# A nanobody against an ABM domain protein, swap by swap

The target was an ABM domain-containing protein from unclassified Chloroflexota, possibly one domain of a longer chain: MIVVAAKLKAVEGKGDELEKEFRKLAPKVLKDPGAIIYVVHRKVDAPNEFLVYEKYESGEALKFHGSTEHFREFSKAIATLLDGRPEVGIYNELT

The starting binder was a nanobody (VHH) of 112 residues: EVQLVESGGGLVQAGGSLRLSCVASGIPFLSFYMAWYRQPPGNERDWVATILGGLTTYADSVKGRFTVSRDNAKNTLYLQMNSLEPEDTATYYCWDLIDQIWGQGTLVTVSS

In silico complex, binder last:
Amino acid sequence: MIVVAAKLKAVEGKGDELEKEFRKLAPKVLKDPGAIIYVVHRKVDAPNEFLVYEKYESGEALKFHGSTEHFREFSKAIATLLDGRPEVGIYNELT
Amino acid sequence: EVQLVESGGGLVQAGGSLRLSCVASGIPFLSFYMAWYRQPPGNERDWVATILGGLTTYADSVKGRFTVSRDNAKNTLYLQMNSLEPEDTATYYCWDLIDQIWGQGTLVTVSS
């Protein structure tokens, strides 16, 4: 099991637009082979900050997700919405 | 085994241009999260640029001068470097975040 935790920060005033893009993406990701969890969170006290928690059966399933048209379209759509690079971590599940 | 091999480095005069390549092997296609880093002589590695799917981001020091791109048919990540300055002198590395793999680096020397 491969876990991804990603933090994204929207440009001031673009948090709702970023949420809208995530709401379009998430159902499509859950149809990707080997995608187990894809949940997007908006930070309580910082409405422009987002946390994405993802789980995949394998590294190959994660790579497949990244090769999909819906992910590529999403990444292009958010280009003008983001303040800085996404912070992404890859984790092995311990428990 | 996944391997990354950078090329295209060399000696160039200030104001010049270079295009670096990073070829991935041992995988069917490039990882969707790739980055370029550089290590100036005697210094730590600094982030240069990231490509995440179709999203590109750049360090302030290179924004407007450098462009990252990818050719998935060739499993190759590119860094186009324009308006080079002596401060851009470094060994340039590509990085695959998903596979946690670094390339061996390619040296860029910018002379004044």

The site on the target had three parts: a helical face running from L62 to A79, a loop that included G84, R85 and P86, and a strand carrying V88 and I90. Every structure and every statement about binding here comes from computational prediction, with nothing measured. Residues are numbered sequentially along each chain, so the nanobody's positions do not follow a standard antibody scheme.

In the starting model, the binder's CDR1 placed F29 against target K63 and F32 against L62, G66 and F71, while Y33 reached P86 and V88. In CDR2, L52, G54 and L55 lay along the target's helical face and adjoining loop, and T57 joined framework W47 in touching target R85. From CDR3, L97 covered target V88 and I90, I98 rested on L62 and K63, and D99 formed a salt bridge with K63.

Each variant carried one swap in the binder and was compared with the current lead, the best design up to that point. The starting nanobody was the first to hold that role.

## The target's loop and strand around P86

The first variant carried Y33R in CDR1, and predicted affinity fell sharply. The tyrosine had hydrogen-bonded to the backbone of target P86 and packed against V88. With arginine, the nanobody could not be placed on the target with confidence, so there were no new contacts to interpret. Arginine can also donate hydrogen bonds, but a flexible, charged chain was probably a poor substitute for a ring beside these nonpolar residues. Y33 was kept.

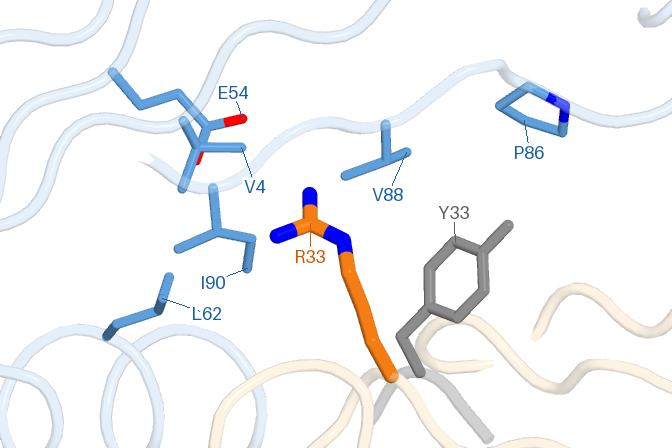
Y33R near target L62, P86, V88 and I90, with the old side chain in gray, the new one in orange and the target's residues in blue. Dashes in these pictures mark polar contacts in a single prediction; the description keeps to bonds found in a majority of the models.

With T57F in CDR2, the modelled interface improved. Threonine had touched only target R85, whereas phenylalanine spread across G84, R85 and P86. Glycine leaves its backbone exposed, and both proline and the stem of arginine offer carbon surface, so this loop plausibly suited a larger nonpolar partner.

The gain came despite losses nearby. Binder Y33 and G54 gave up their hydrogen bonds to target P86 and S75, and binder L55 traded its contact with P86 for one with I78. The F57 variant became the current lead.

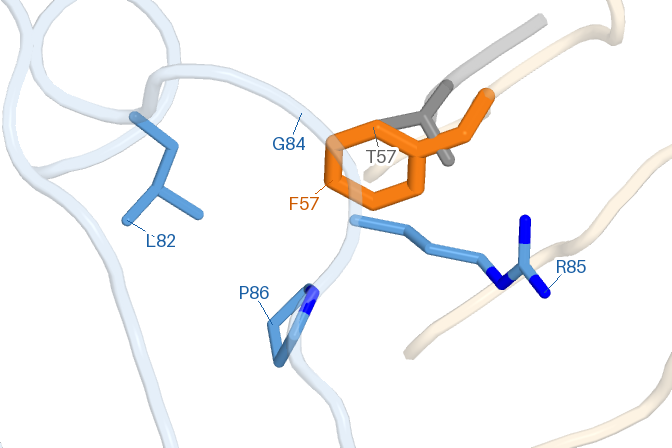
T57F beside target L82, G84, R85 and P86.

## CDR1 on the helical face at G66 and F71

Predicted affinity dropped steeply with F32R. The binder's phenylalanine had lain against target L62, G66 and F71. Arginine kept G66 and F71, lost L62, and added both a salt bridge to target E54 and a hydrogen bond to H65. Such bonds look attractive, but a charged group must shed water to enter an interface. Here they probably failed to repay that cost and the loss of the ring.

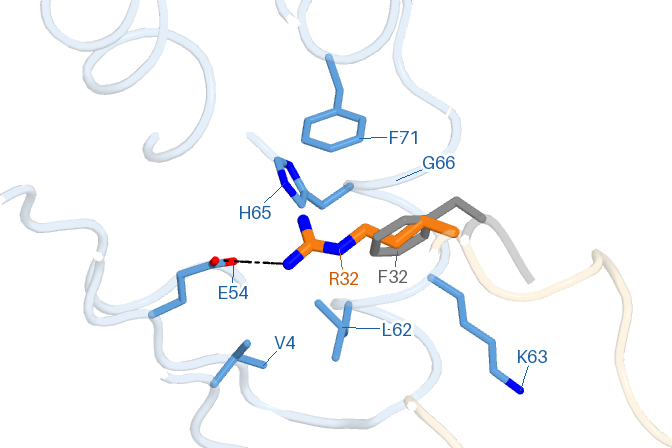
F32R among target E54, L62, H65, G66 and F71.

Lysine at the same position, F32K, also made the modelled interface deteriorate badly. Like arginine, it touched target G66 and F71, hydrogen-bonded to H65 and missed L62, though it formed no salt bridge. Two positive side chains with similar results suggested that this largely nonpolar patch had little tolerance for a long cation.

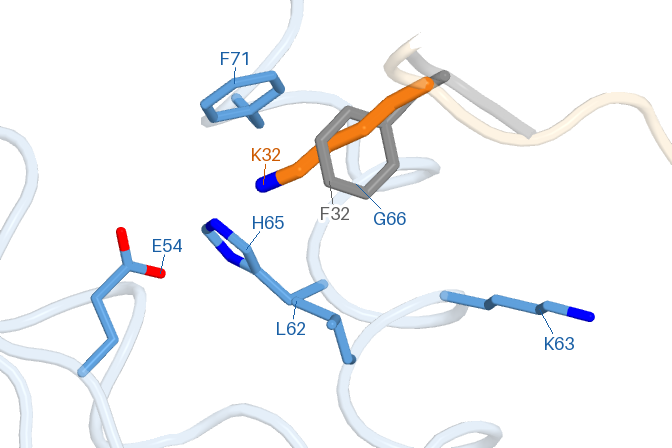
F32K with target L62, H65, G66 and F71.

F32L lowered predicted affinity as well, though less severely. Leucine held on to target G66 and F71 and lost L62, without bringing in a charge. Being hydrophobic was apparently not enough. A flat ring may fit over a helical glycine and against another aromatic residue better than a branched chain does. The current lead retained F32.

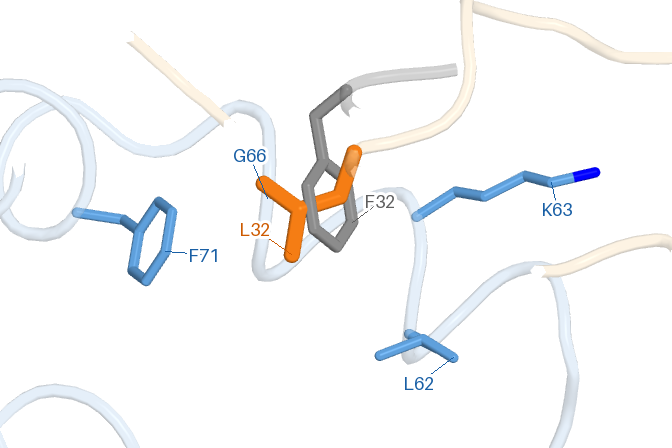
F32L next to target L62, G66 and F71.

## The rim near R85 and K63

The CDR2 swap T50V left predicted affinity essentially unchanged. Threonine and valine have nearly the same shape, differing by a hydroxyl versus a methyl group, and each only grazed target R85. So marginal a contact probably gave that difference little chance to matter. The swap was not carried forward.

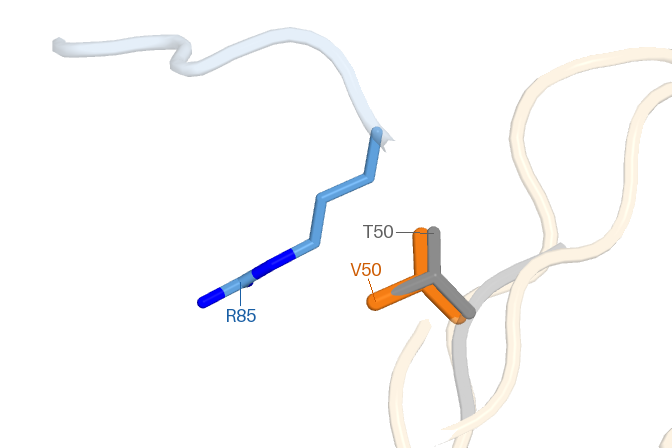
T50V near target R85.

When CDR1 received S31R, the modelled interface deteriorated. Serine had made only glancing contact with target K63, and the much longer arginine did no more. Elsewhere, binder F57 picked up a contact with target L82. These contacts did not explain the decline, although a positive charge near K63 may have been unfavorable. S31 stayed.

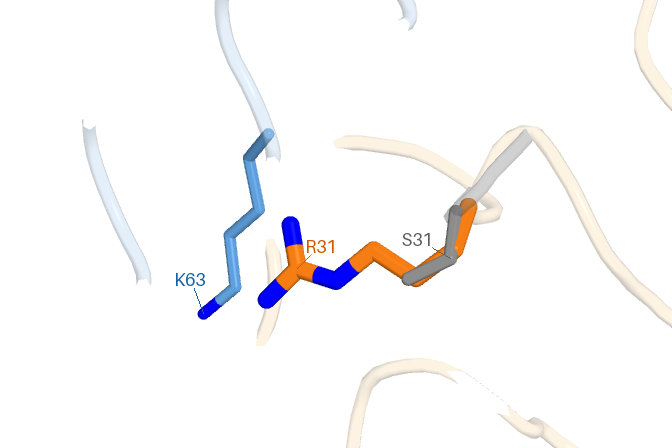
S31R near target K63.

## CDR2 over the loop at G84 and R85

F57H caused predicted affinity to fall. Histidine still packed against target G84 and R85 and added a hydrogen bond to the G84 backbone, but it lost the contact that phenylalanine had made with P86. Binder G54 recovered its hydrogen bond to target S75, and binder L55 reached L82. The extra hydrogen bonds were not enough, perhaps because the more polar ring was harder to strip of water. F57 remained in place.

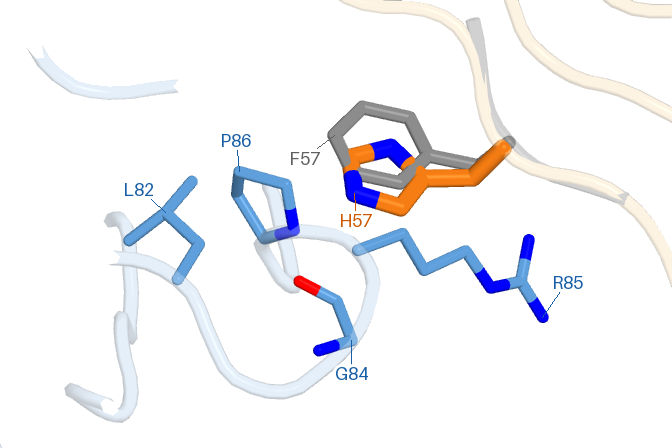
F57H against target G84, R85 and P86.

F57M raised predicted affinity. Methionine covered target G84 and R85 and, like histidine, missed P86, so that lost contact alone could not account for the histidine result. Binder Y33 and G54 regained their hydrogen bonds to the target's P86 backbone and S75, and framework Y37 formed a new one to R85. Binder L55 let go of target I78.

A reasonable inference was that methionine supplied nonpolar cover while flexing enough to let its neighbors settle. This variant, with M57, took over as the current lead.

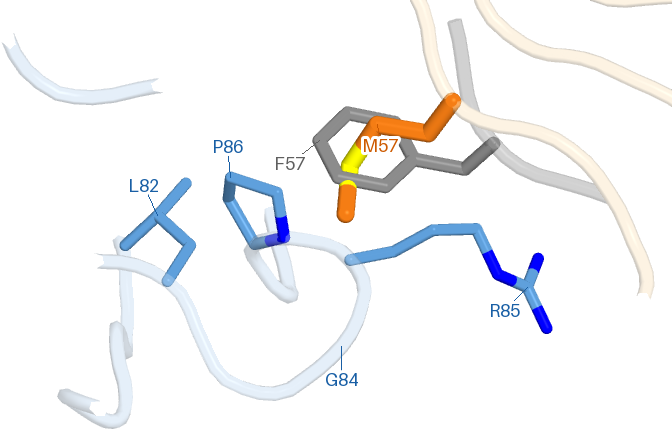
F57M alongside target L82, G84, R85 and P86.

## CDR2 along the helix from F71 to A79

A large fall in predicted affinity followed L52K. In the current lead, the leucine had packed against target F71 and made a backbone hydrogen bond to S75. The lysine variant yielded no reliable binding arrangement. Its charge would probably have faced the nonpolar surface around target F71 and P86, with little there to compensate it. The swap was discarded.

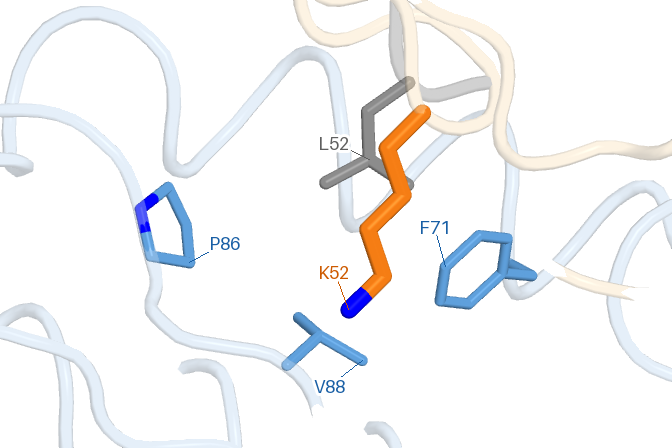
L52K near target F71, P86 and V88.

The modelled interface deteriorated with G54N. The glycine's contribution had been a backbone hydrogen bond to target S75. Asparagine preserved it, added a hydrogen bond to the backbone of R72 and packed against K76, so the contacts gave no obvious reason for the result. Glycine can adopt backbone shapes that cost other residues more, and CDR2 may have relied on that freedom. G54 was retained.

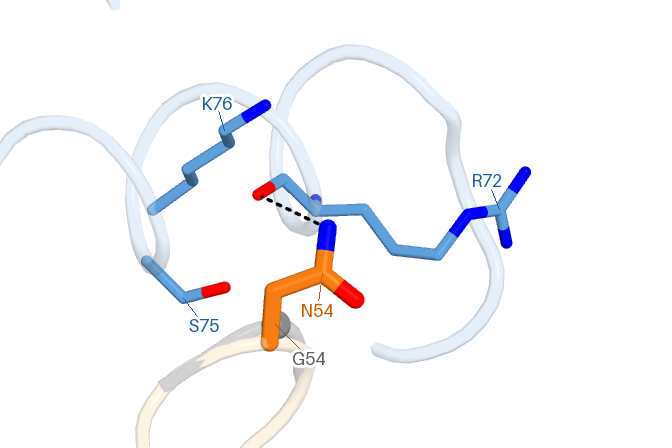
G54N beside target R72, S75 and K76.

Predicted affinity rose with L52F. Where leucine had packed only against target F71, phenylalanine lay against F71, S75 and P86, although the backbone hydrogen bond from position 52 to S75 was gone. Binder Y33 also began to pack against P86. The larger ring appeared to fill the space between the target's helix and loop, a nonpolar setting that would also account for the lysine result. The current lead now carried both F52 and M57.

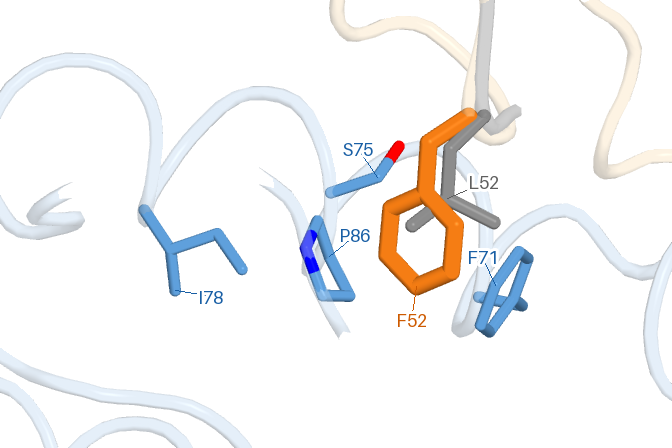
L52F among target F71, S75, I78 and P86.

L55E made the modelled interface deteriorate severely. Leucine had packed against target S75 and A79. Glutamate kept A79 and exchanged S75 for K76, but formed no salt bridge with that lysine. Binder Y37 lost its hydrogen bond to target R85, and binder M57 shifted from G84 to P86. An unpaired negative charge close to target I78, A79 and L82 was a likely cause, and the swap was dropped.

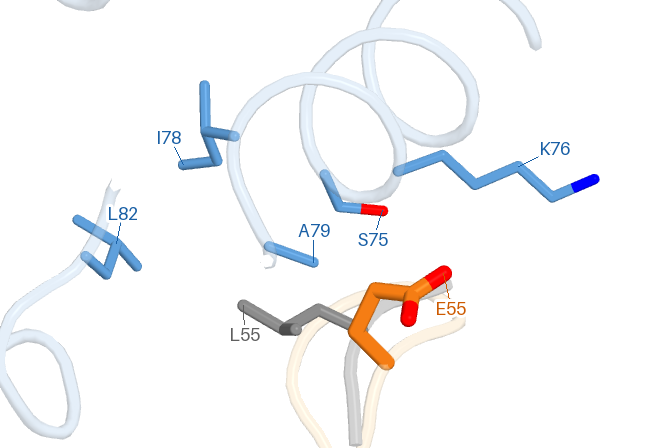
L55E with target S75, K76, I78, A79 and L82.

With L55T, predicted affinity held about level. The smaller threonine kept target S75 and gave up A79. Binder M57 again moved from target G84 to P86, which suggested that this shift had not been the main trouble with glutamate. Position 55 seemed to tolerate less bulk and some polarity far more readily than a negative charge. With nothing clearly gained, the current lead kept L55.

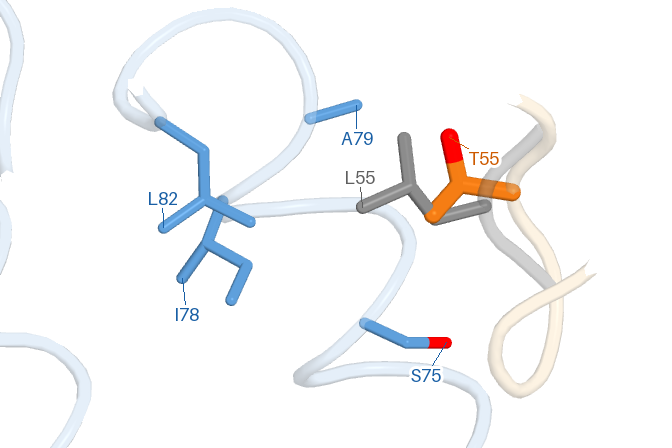
L55T next to target S75, I78 and A79.

## The G84 loop and the F71 patch

M57E sent predicted affinity sharply down. Methionine had rested on target G84 and R85, whereas the glutamate variant produced no trustworthy model of the complex. Pairing an acid with R85 might have seemed natural, but the side chains favored here, phenylalanine and methionine, were both nonpolar. The position probably faced the loop's backbone and carbon surface more than the arginine's charged tip. M57 was kept.

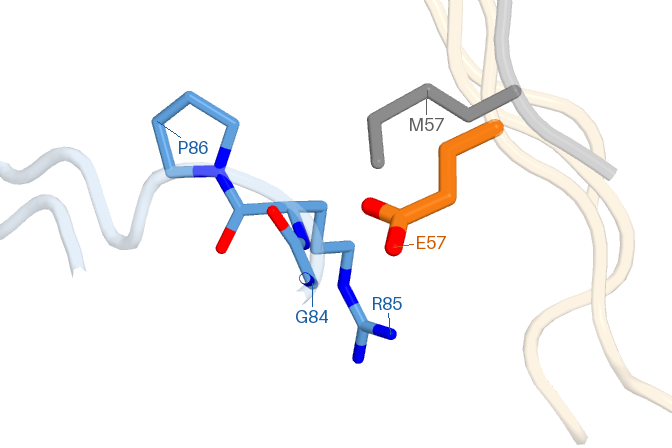
M57E near target G84, R85 and P86.

F32H in CDR1 left the modelled interface about as good as before. Histidine packed against target G66 and F71 without reaching L62, and binder F52 gained a backbone hydrogen bond to S75. All four replacements for F32 had lost L62, so that loss could not explain their differing outcomes. Although histidine was tested on a later lead, its result suggested that a flat, largely uncharged aromatic ring was what mattered. The current lead kept F32.

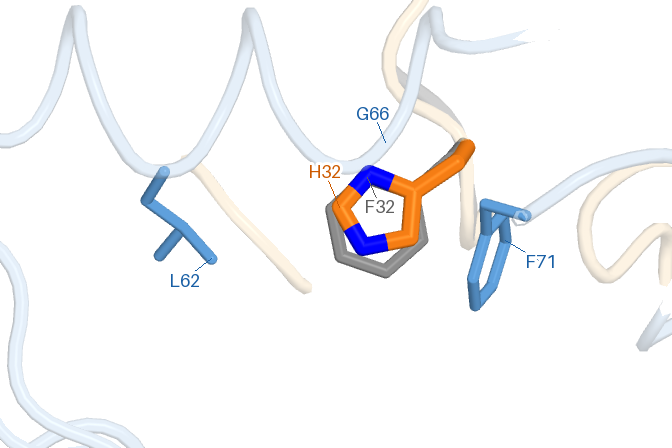
F32H against target L62, G66 and F71.

## The whole interface

The best design overall was the L52F variant built on M57: EVQLVESGGGLVQAGGSLRLSCVASGIPFLSFYMAWYRQPPGNERDWVATIFGGLTMYADSVKGRFTVSRDNAKNTLYLQMNSLEPEDTATYYCWDLIDQIWGQGTLVTVSS

It differed from the start by two CDR2 swaps, L52F and T57M, the second reached by way of phenylalanine. Its predicted affinity was far higher than that of the starting nanobody, and its interface was modelled with confidence.

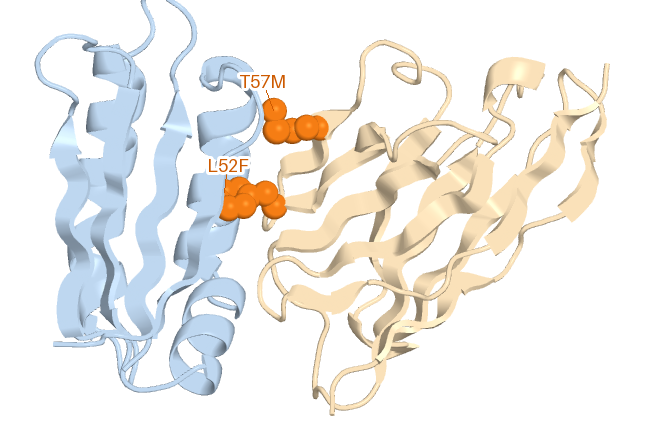
The whole final complex, with the target in pale blue, the binder in pale orange and the side chains that differ from the start as orange spheres.

The predictions favored a binder that covered this site with aromatic and nonpolar side chains. They preferred an aromatic ring at position 32 over target G66 and F71, phenylalanine at 52 between F71 and P86, and flexible, nonpolar methionine at 57 over G84 and R85. Tyrosine at 33 served the target's P86 and V88, glycine was preferred to asparagine at 54, and either leucine or threonine suited 55. Binder F29, Y37, W47, L97, I98 and D99 also made contacts in the final model, including the D99 salt bridge to target K63, but their importance was never tested.

The predictions consistently disfavored the charges that were tried: positive ones at binder positions 31, 32, 33 and 52, and negative ones at 55 and 57. A new hydrogen bond or salt bridge was no assurance of higher predicted affinity. On this target, the models favored filling the space around F71 and the G84–P86 loop with uncharged side chains of the right shape.